# Mutating an antibody against a carboxymuconolactone decarboxylase-like protein

The target is a carboxymuconolactone decarboxylase-like domain-containing protein from Pseudomonadota.

Target sequence: MSESREKGRQVVREMLGEEFLGAMDAAAASGGFGADAASLALENAFGDAWARPGLDRRSRSLVTLGMLIAQRTPWEFSNHVRIGLANGLTEKELEEVVLHAIPYVGFPAVSIALKACKDVLGEKVATVQE

Starting antibody Fv, numbered sequentially along each chain: VH: EVQLVQSGAEVKKPGASVKVSCKASGYTFTDFYHHWVRQAPGQGLEWIGGIDTKYDSIKYRQKFQGRVTMTADTSTSTVYMELSSLRSEDTAVYYCARLWFPRPGVRPDEVRDVWGQGTLVTVSS VL: DVQVTQSPSSLSASVGDRVTITCRSSQSLSGFFGITFLSWYLHKPGKAPQLLIYEASKRASGVPDRFSGSGSGTDFTLTISSLQPEDFATYYCMQRLLGLRTFGQGTKVEIK

Computed backbone of the complex, before any changes:
Amino acid sequence: MSESREKGRQVVREMLGEEFLGAMDAAAASGGFGADAASLALENAFGDAWARPGLDRRSRSLVTLGMLIAQRTPWEFSNHVRIGLANGLTEKELEEVVLHAIPYVGFPAVSIALKACKDVLGEKVATVQE
Amino acid sequence: EVQLVQSGAEVKKPGASVKVSCKASGYTFTDFYHHWVRQAPGQGLEWIGGIDTKYDSIKYRQKFQGRVTMTADTSTSTVYMELSSLRSEDTAVYYCARLWFPRPGVRPDEVRDVWGQGTLVTVSS
Amino acid sequence: DVQVTQSPSSLSASVGDRVTITCRSSQSLSGFFGITFLSWYLHKPGKAPQLLIYEASKRASGVPDRFSGSGSGTDFTLTISSLQPEDFATYYCMQRLLGLRTFGQGTKVEIK
Repeated sequence: MSESREKGRQVVREMLGEEFLGAMDAAAASGGFGADAASLALENAFGDAWARPGLDRRSRSLVTLGMLIAQRTPWEFSNHVRIGLANGLTEKELEEVVLHAIPYVGFPAVSIALKACKDVLGEKVATVQE
Repeated sequence: EVQLVQSGAEVKKPGASVKVSCKASGYTFTDFYHHWVRQAPGQGLEWIGGIDTKYDSIKYRQKFQGRVTMTADTSTSTVYMELSSLRSEDTAVYYCARLWFPRPGVRPDEVRDVWGQGTLVTVSS
Repeated sequence: DVQVTQSPSSLSASVGDRVTITCRSSQSLSGFFGITFLSWYLHKPGKAPQLLIYEASKRASGVPDRFSGSGSGTDFTLTISSLQPEDFATYYCMQRLLGLRTFGQGTKVEIK
């Protein structure tokens, strides 16, 4: 296993938990269509980008959330709301991210993101830590 | 011979506590999460909580927070659930389970859960 | 906690019928790359629950191909294509997002 893969697996474990990591590992090992994309996500997204020291995970979450609002990808946005909470963003800060996007992506994209964010935050245990 | 064996039935009075044990065998205990699920008479399945001893992570359903304590003894491969301040509505069959999920570095060939036999806890005066 | 709601609460059907049960989650259960944190269980009185479907659409070991699952995001369906005598039971969806579990209220499938 590469150093990038080991780092990426640890980042996913810390931000999303062991069961989310296990599902990604299984996808990467499936041998089916998309298995290499899952491998590259573990290695390049989480191992190479997220693990870099030059920007902390909280700030990386802010950047990622903004891009996903623009892309109108509410399921991936929901995952990154959960990651943002794990990385120390507050509910107020998440609301401010969505509001800040209005002049840059417009109300329709913001409406999609607001619903996804509200749904995750309406769960009082969106991030469970011990 | 993968199995979970639970302690026997308990009869308790309201306000007491109960501690149910669940001994695992036939697999590497620390590679899996162990969970407690109950079913009261006439009701559906209700997840209580889960424990991962490898990363010292314990999660409880919010409803049980403050009344439930889960512990594990890795030397005996045993999980415990203690429920305090018992009420009549806590009368149920309590299951321990190893609920299946993909895990890094462990690839069981077989996709199924392992469930204990269940422990009836009766809370009555 | 993530909420999951099943429909219907009960149904009556005959052997050979096609049965469809739905499950709706309060938030998306999608992970990356089509990974979905939703399972279906069968439960008969006096027996332990049995895993039928994992990741919304994959059959667990030993589960007959008359059981199928579909859906993504927040909306999921269990289908039994031709109901057999052994299929009269209570069915539950269960979410497992972030290591937490929530069972639906159950759907009791009864003989007509």

All structures and binding outcomes here are computed predictions, not measurements.

## Heavy Y55H, heavy R103T and light S30N

What do these three mutations do to the starting design? Predicted affinity rises, and the result becomes our template. Heavy H55 rests against target E18, which tyrosine only grazed, while heavy T103 gives up a faint contact with target G22. Light N30, like serine, touches target W75 and makes a backbone hydrogen bond to N79. The closer fit at heavy 55 may be responsible, but no mutation is tested alone.

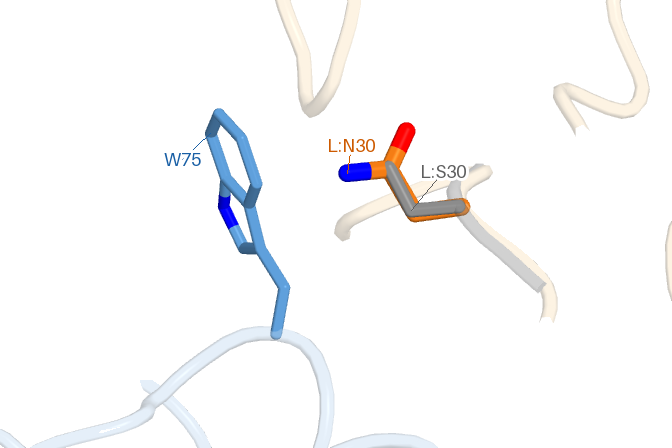
Light S30N beside target W75, with the old side chain gray, the new one orange and the target blue. Each close-up shows one of several predicted models, with close polar atoms joined by dashes; a bond that most other predictions lack is treated as absent in the text.

## Heavy P102N

What if asparagine replaces this CDR-H3 proline? The design outperforms the template in silico and takes its place. Heavy N102 keeps the contacts with target G22 and A23 and also reaches A26. Such small residues leave a helix surface open to close approach, and covering more of it plausibly helps.

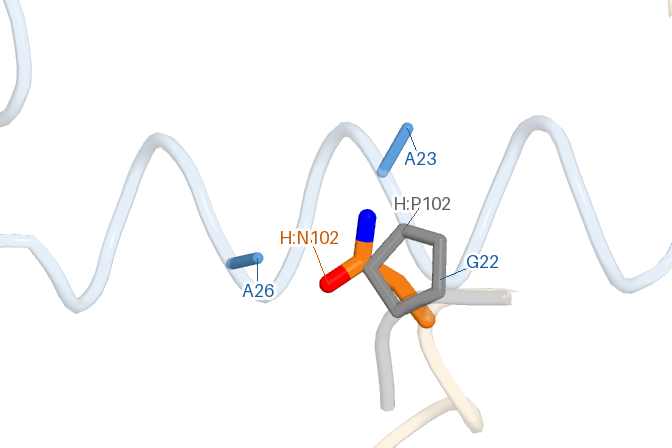
Heavy P102N with target G22, A23 and A26.

## Light L98F

Does an aromatic ring suit this CDR-L3 position? It is expected to reduce affinity, so leucine stays. Phenylalanine retains target L16 and R82 and adds F20, so the contacts alone do not explain the loss. Perhaps the rigid ring fits less comfortably.

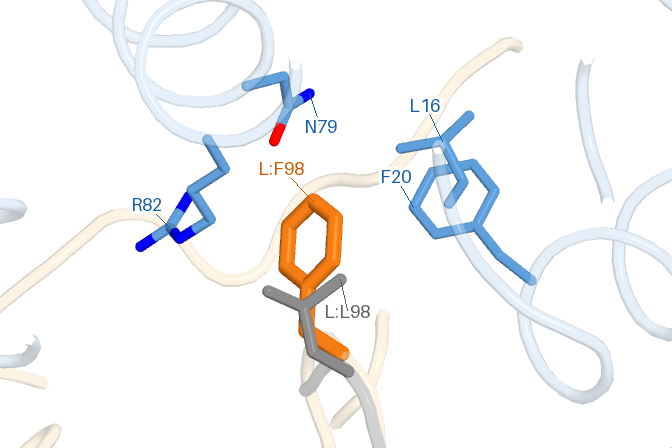
Light L98F with target L16, F20, N79 and R82.

## Heavy P104R and light Q27L

How does a mutation in each chain fare? Predicted affinity falls sharply, and neither is kept. In the template, heavy P104 lies against target E18, L21 and G22, while light Q27 hydrogen-bonds to target R82 and the backbone of D119. A leucine side chain cannot make those bonds, and arginine removes proline's backbone constraint. Either could matter, but the new complex is too uncertain to inspect.

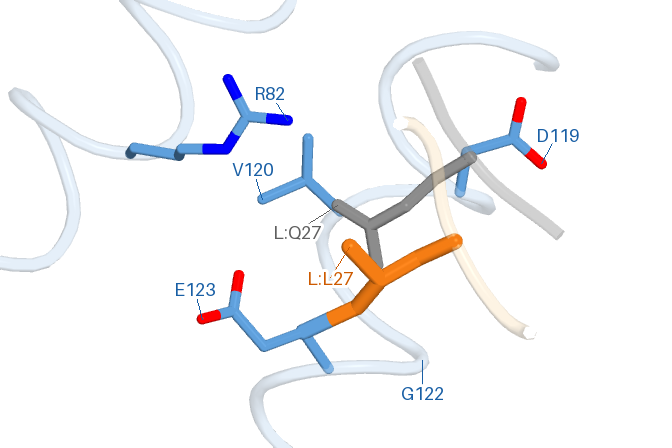
Light Q27L with target R82, D119 and V120.

## Heavy H55Y and heavy N102Y

What about tyrosine at both positions? This design is inferior by the score, and the template stands. Heavy Y55 still touches target E18 but lacks the hydrogen bond that histidine makes in the template. Heavy Y102 meets the same target residues as asparagine, while nearby heavy P104 loses target L21. The missing bond or a loop shifted by extra bulk could be the cause.

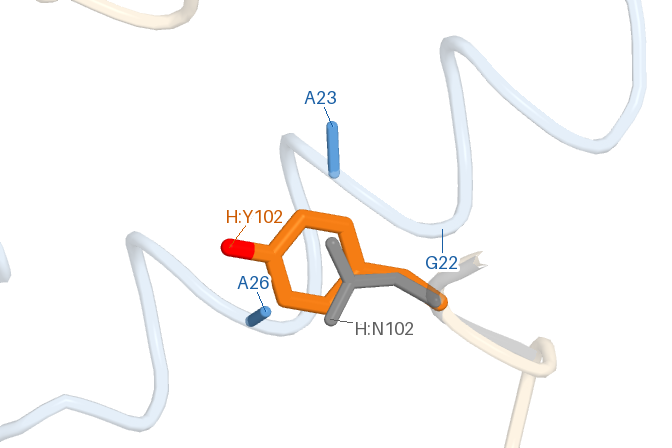
Heavy N102Y with target G22, A23 and A26.

## Light S28G, F33Y and F37L

How does CDR-L1 respond to three mutations at once? They are expected to hurt greatly and are dropped. In the template, light S28 contacts target W75 and R82, light F33 covers target A37, A38 and A41, and light F37 meets target F20 and A23. The mutant cannot be placed reliably, so a looser backbone, a hydroxyl among alanines and a lost ring are only possible explanations.

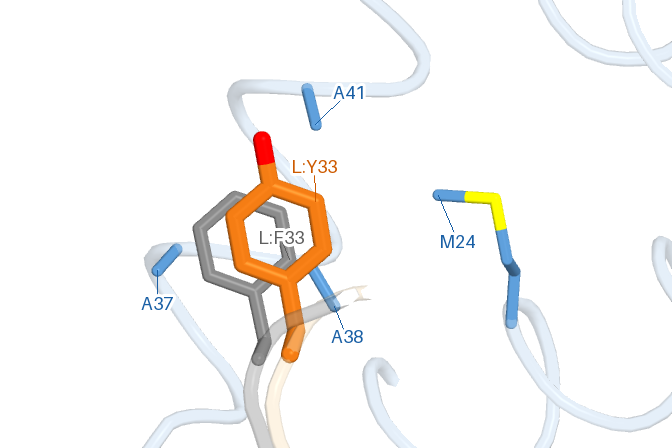
Light F33Y with target M24, A37, A38 and A41.

## Heavy N102L

Does a hydrophobic side chain suit the target's glycine and alanine patch? Leucine underperforms by a wide margin in silico, so asparagine remains. Contact with target A23 and A26 survives, but G22 is lost. Leucine's branched end may sit poorly on this shallow surface, even though both are nonpolar.

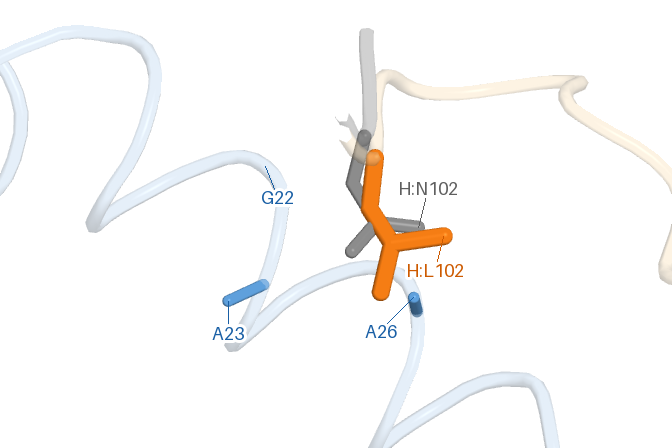
Heavy N102L with target G22, A23 and A26.

## Heavy F101R, light S28Q and light R101E

What follows from rearranging charges and lengthening a serine? Predicted affinity drops steeply, and the template is unchanged. Heavy R101 adds a salt bridge to target E19, and light Q28 adds a hydrogen bond to target S78. However, light R101E removes an existing bridge to target E19 and may repel it. Heavy Y33 also loses that glutamate, light Q27 its bond to target R82, and light I35 its contact with target A27. The losses apparently outweigh the new bonds.

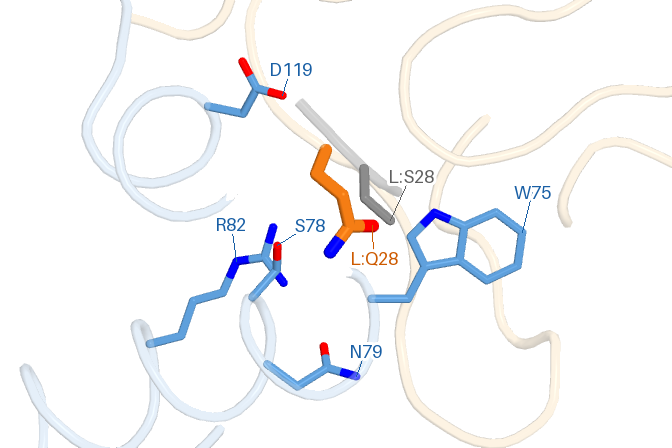
Light S28Q with target W75, S78, N79 and R82.

## Heavy N102S, heavy G105R and light L97S

Where do two serines and an arginine lead? The design is far inferior by the score and is set aside. It yields no trustworthy binding geometry, leaving us to reason from the template. There, heavy G105 hydrogen-bonds through its backbone to target D25, an approach arginine might obstruct. The serines could also shrink the contacts of heavy N102 with the target helix and light L97 with target R82.

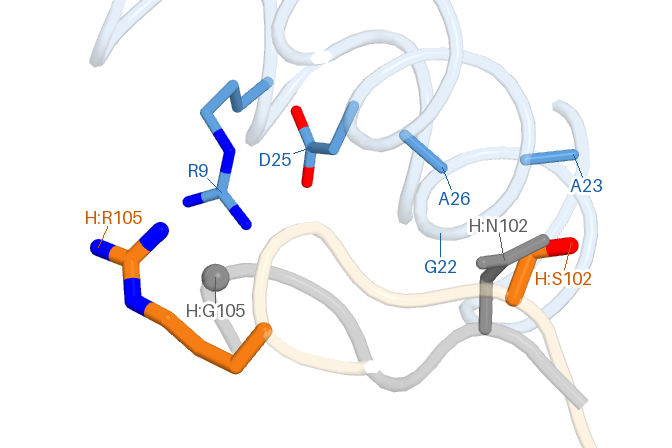
Heavy N102S and G105R with target G22, A23, D25 and A26.

## Light N30Y and F33V

What if CDR-L1 gains one ring and sheds another? The pair is expected to enhance affinity, and both mutations enter the template. Light Y30 preserves the contact with target W75 and the backbone bond to N79. Light V33 still meets target A37 and A38, though no longer A41. Tyrosine may lie well against tryptophan, or valine may fit the alanines more easily; their effects cannot be separated.

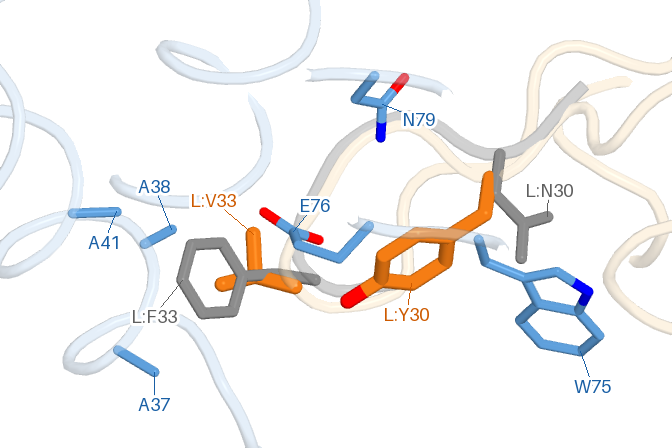
Light F33V and N30Y with target A37, A38, A41, W75 and N79.

## Light L97P

Can proline stand in for this CDR-L3 leucine? It is expected to reduce affinity greatly, so leucine is retained. Light P97 no longer holds against target R82, and light Q27 loses its bond to that arginine and its packing against target D119 and V120. Light F32 gains target A41, evidently too little to compensate. Light L97 may therefore support a wider network around the arginine.

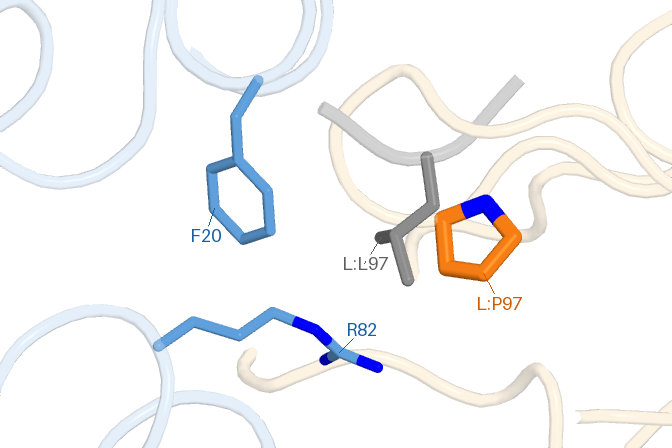
Light L97P with target F20 and R82.

## Heavy I58T, heavy N102P and light L97I

What happens when proline returns to heavy 102 alongside two other mutations? Predicted affinity is essentially unchanged, and we keep the template. Heavy 58 makes no lasting target contact in either form, and light I97 preserves the contact with target R82. Heavy P102 loses target A26, and heavy H55 its bond to target E18. The contacts do not explain why these losses cost so little here.

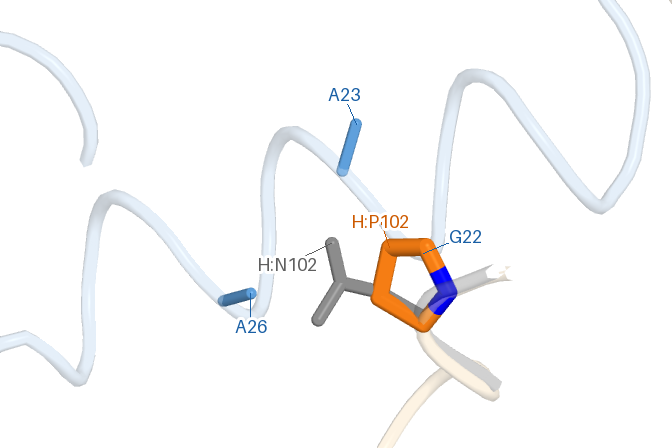
Heavy N102P with target G22, A23 and A26.

## Light Q27Y and S28M

How do larger side chains fare at these neighboring positions? They underperform severely in silico and are discarded. Light Y27 still touches target D119 and V120 and adds E123, and light M28 stays against target W75. Yet both lose their hydrogen bonds to the target, including those to R82. Light Y30's bond to target N79, light S72's contact with target W75 and light R96's bridge to target E19 also vanish, suggesting that the bulk displaces the light chain.

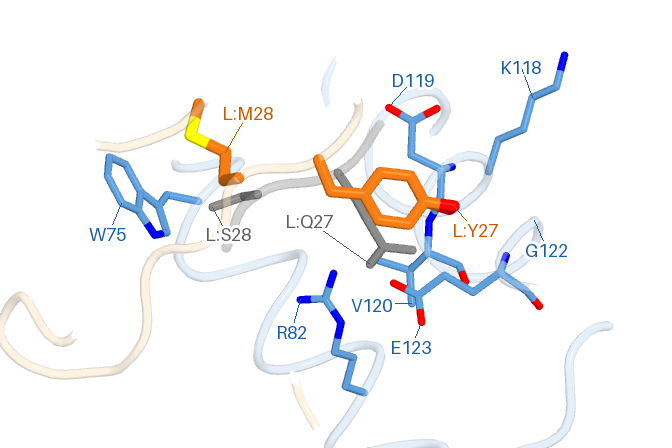
Light Q27Y and S28M with target W75, R82, D119, V120 and E123.

## Heavy P104Y

What does tyrosine do in place of this proline? It is expected to hurt, and proline stays. Heavy Y104 abandons target E18, L21 and G22 and merely brushes D25, while heavy N102 loses its helix contacts. Light Y30 gains target E76, and light F32 gains target H80 and I83, without making up the difference. Proline probably shapes CDR-H3 to fit the helix.

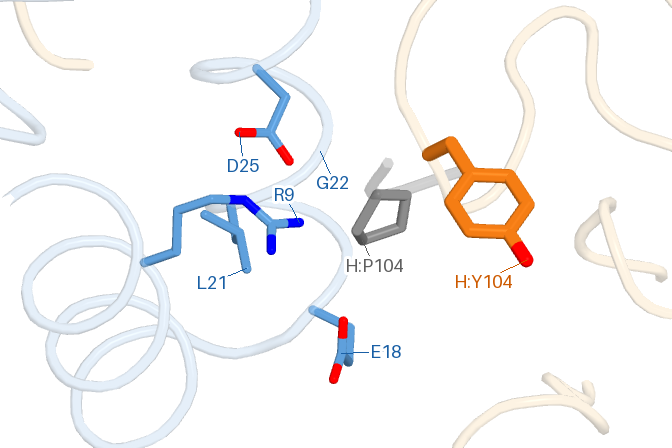
Heavy P104Y with target E18, L21, G22 and D25.

## What this target wants

The best design carries heavy Y55H, P102N and R103T with light S30Y and F33V. It is far superior to the start by the score, and its interface is predicted with confidence.

Final sequence: VH: EVQLVQSGAEVKKPGASVKVSCKASGYTFTDFYHHWVRQAPGQGLEWIGGIDTKHDSIKYRQKFQGRVTMTADTSTSTVYMELSSLRSEDTAVYYCARLWFNTPGVRPDEVRDVWGQGTLVTVSS VL: DVQVTQSPSSLSASVGDRVTITCRSSQSLYGFVGITFLSWYLHKPGKAPQLLIYEASKRASGVPDRFSGSGSGTDFTLTISSLQPEDFATYYCMQRLLGLRTFGQGTKVEIK

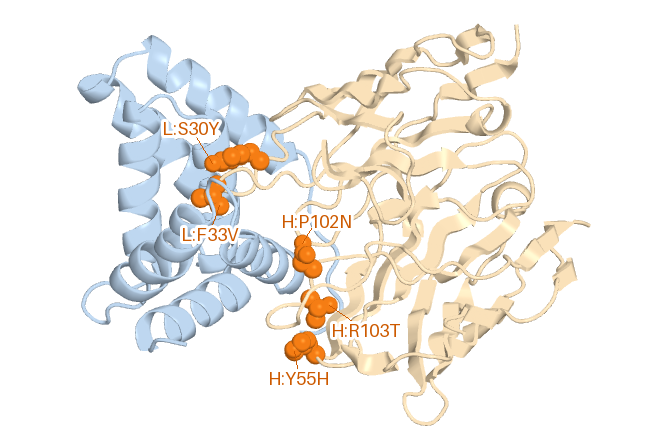
The final complex, with the target pale blue, the binder pale orange and the side chains that differ from the start as orange spheres.

In the heavy chain, the predictions favor a hydrogen-bonding histidine at 55 beside target E18, a compact asparagine at 102 against target G22, A23 and A26, and proline at 104. Heavy G105 adds a backbone bond to target D25.

In the light chain, they favor keeping R96 and R101 as positive partners for target E19. Around target R82, they favor polar light Q27, small light S28 and aliphatic side chains at light 97 and 98. Light Y30 and V33 are favored as a pair. Light F32, never mutated, occupies a largely hydrophobic site that includes target L16, F20, M24 and F46.

The clearest mutations to avoid are heavy N102L, heavy P104Y, light L97P and light L98F, each expected to hurt on its own. More broadly, the predictions disfavor designs that gain new contacts while disturbing the existing bonds to target E19 and R82.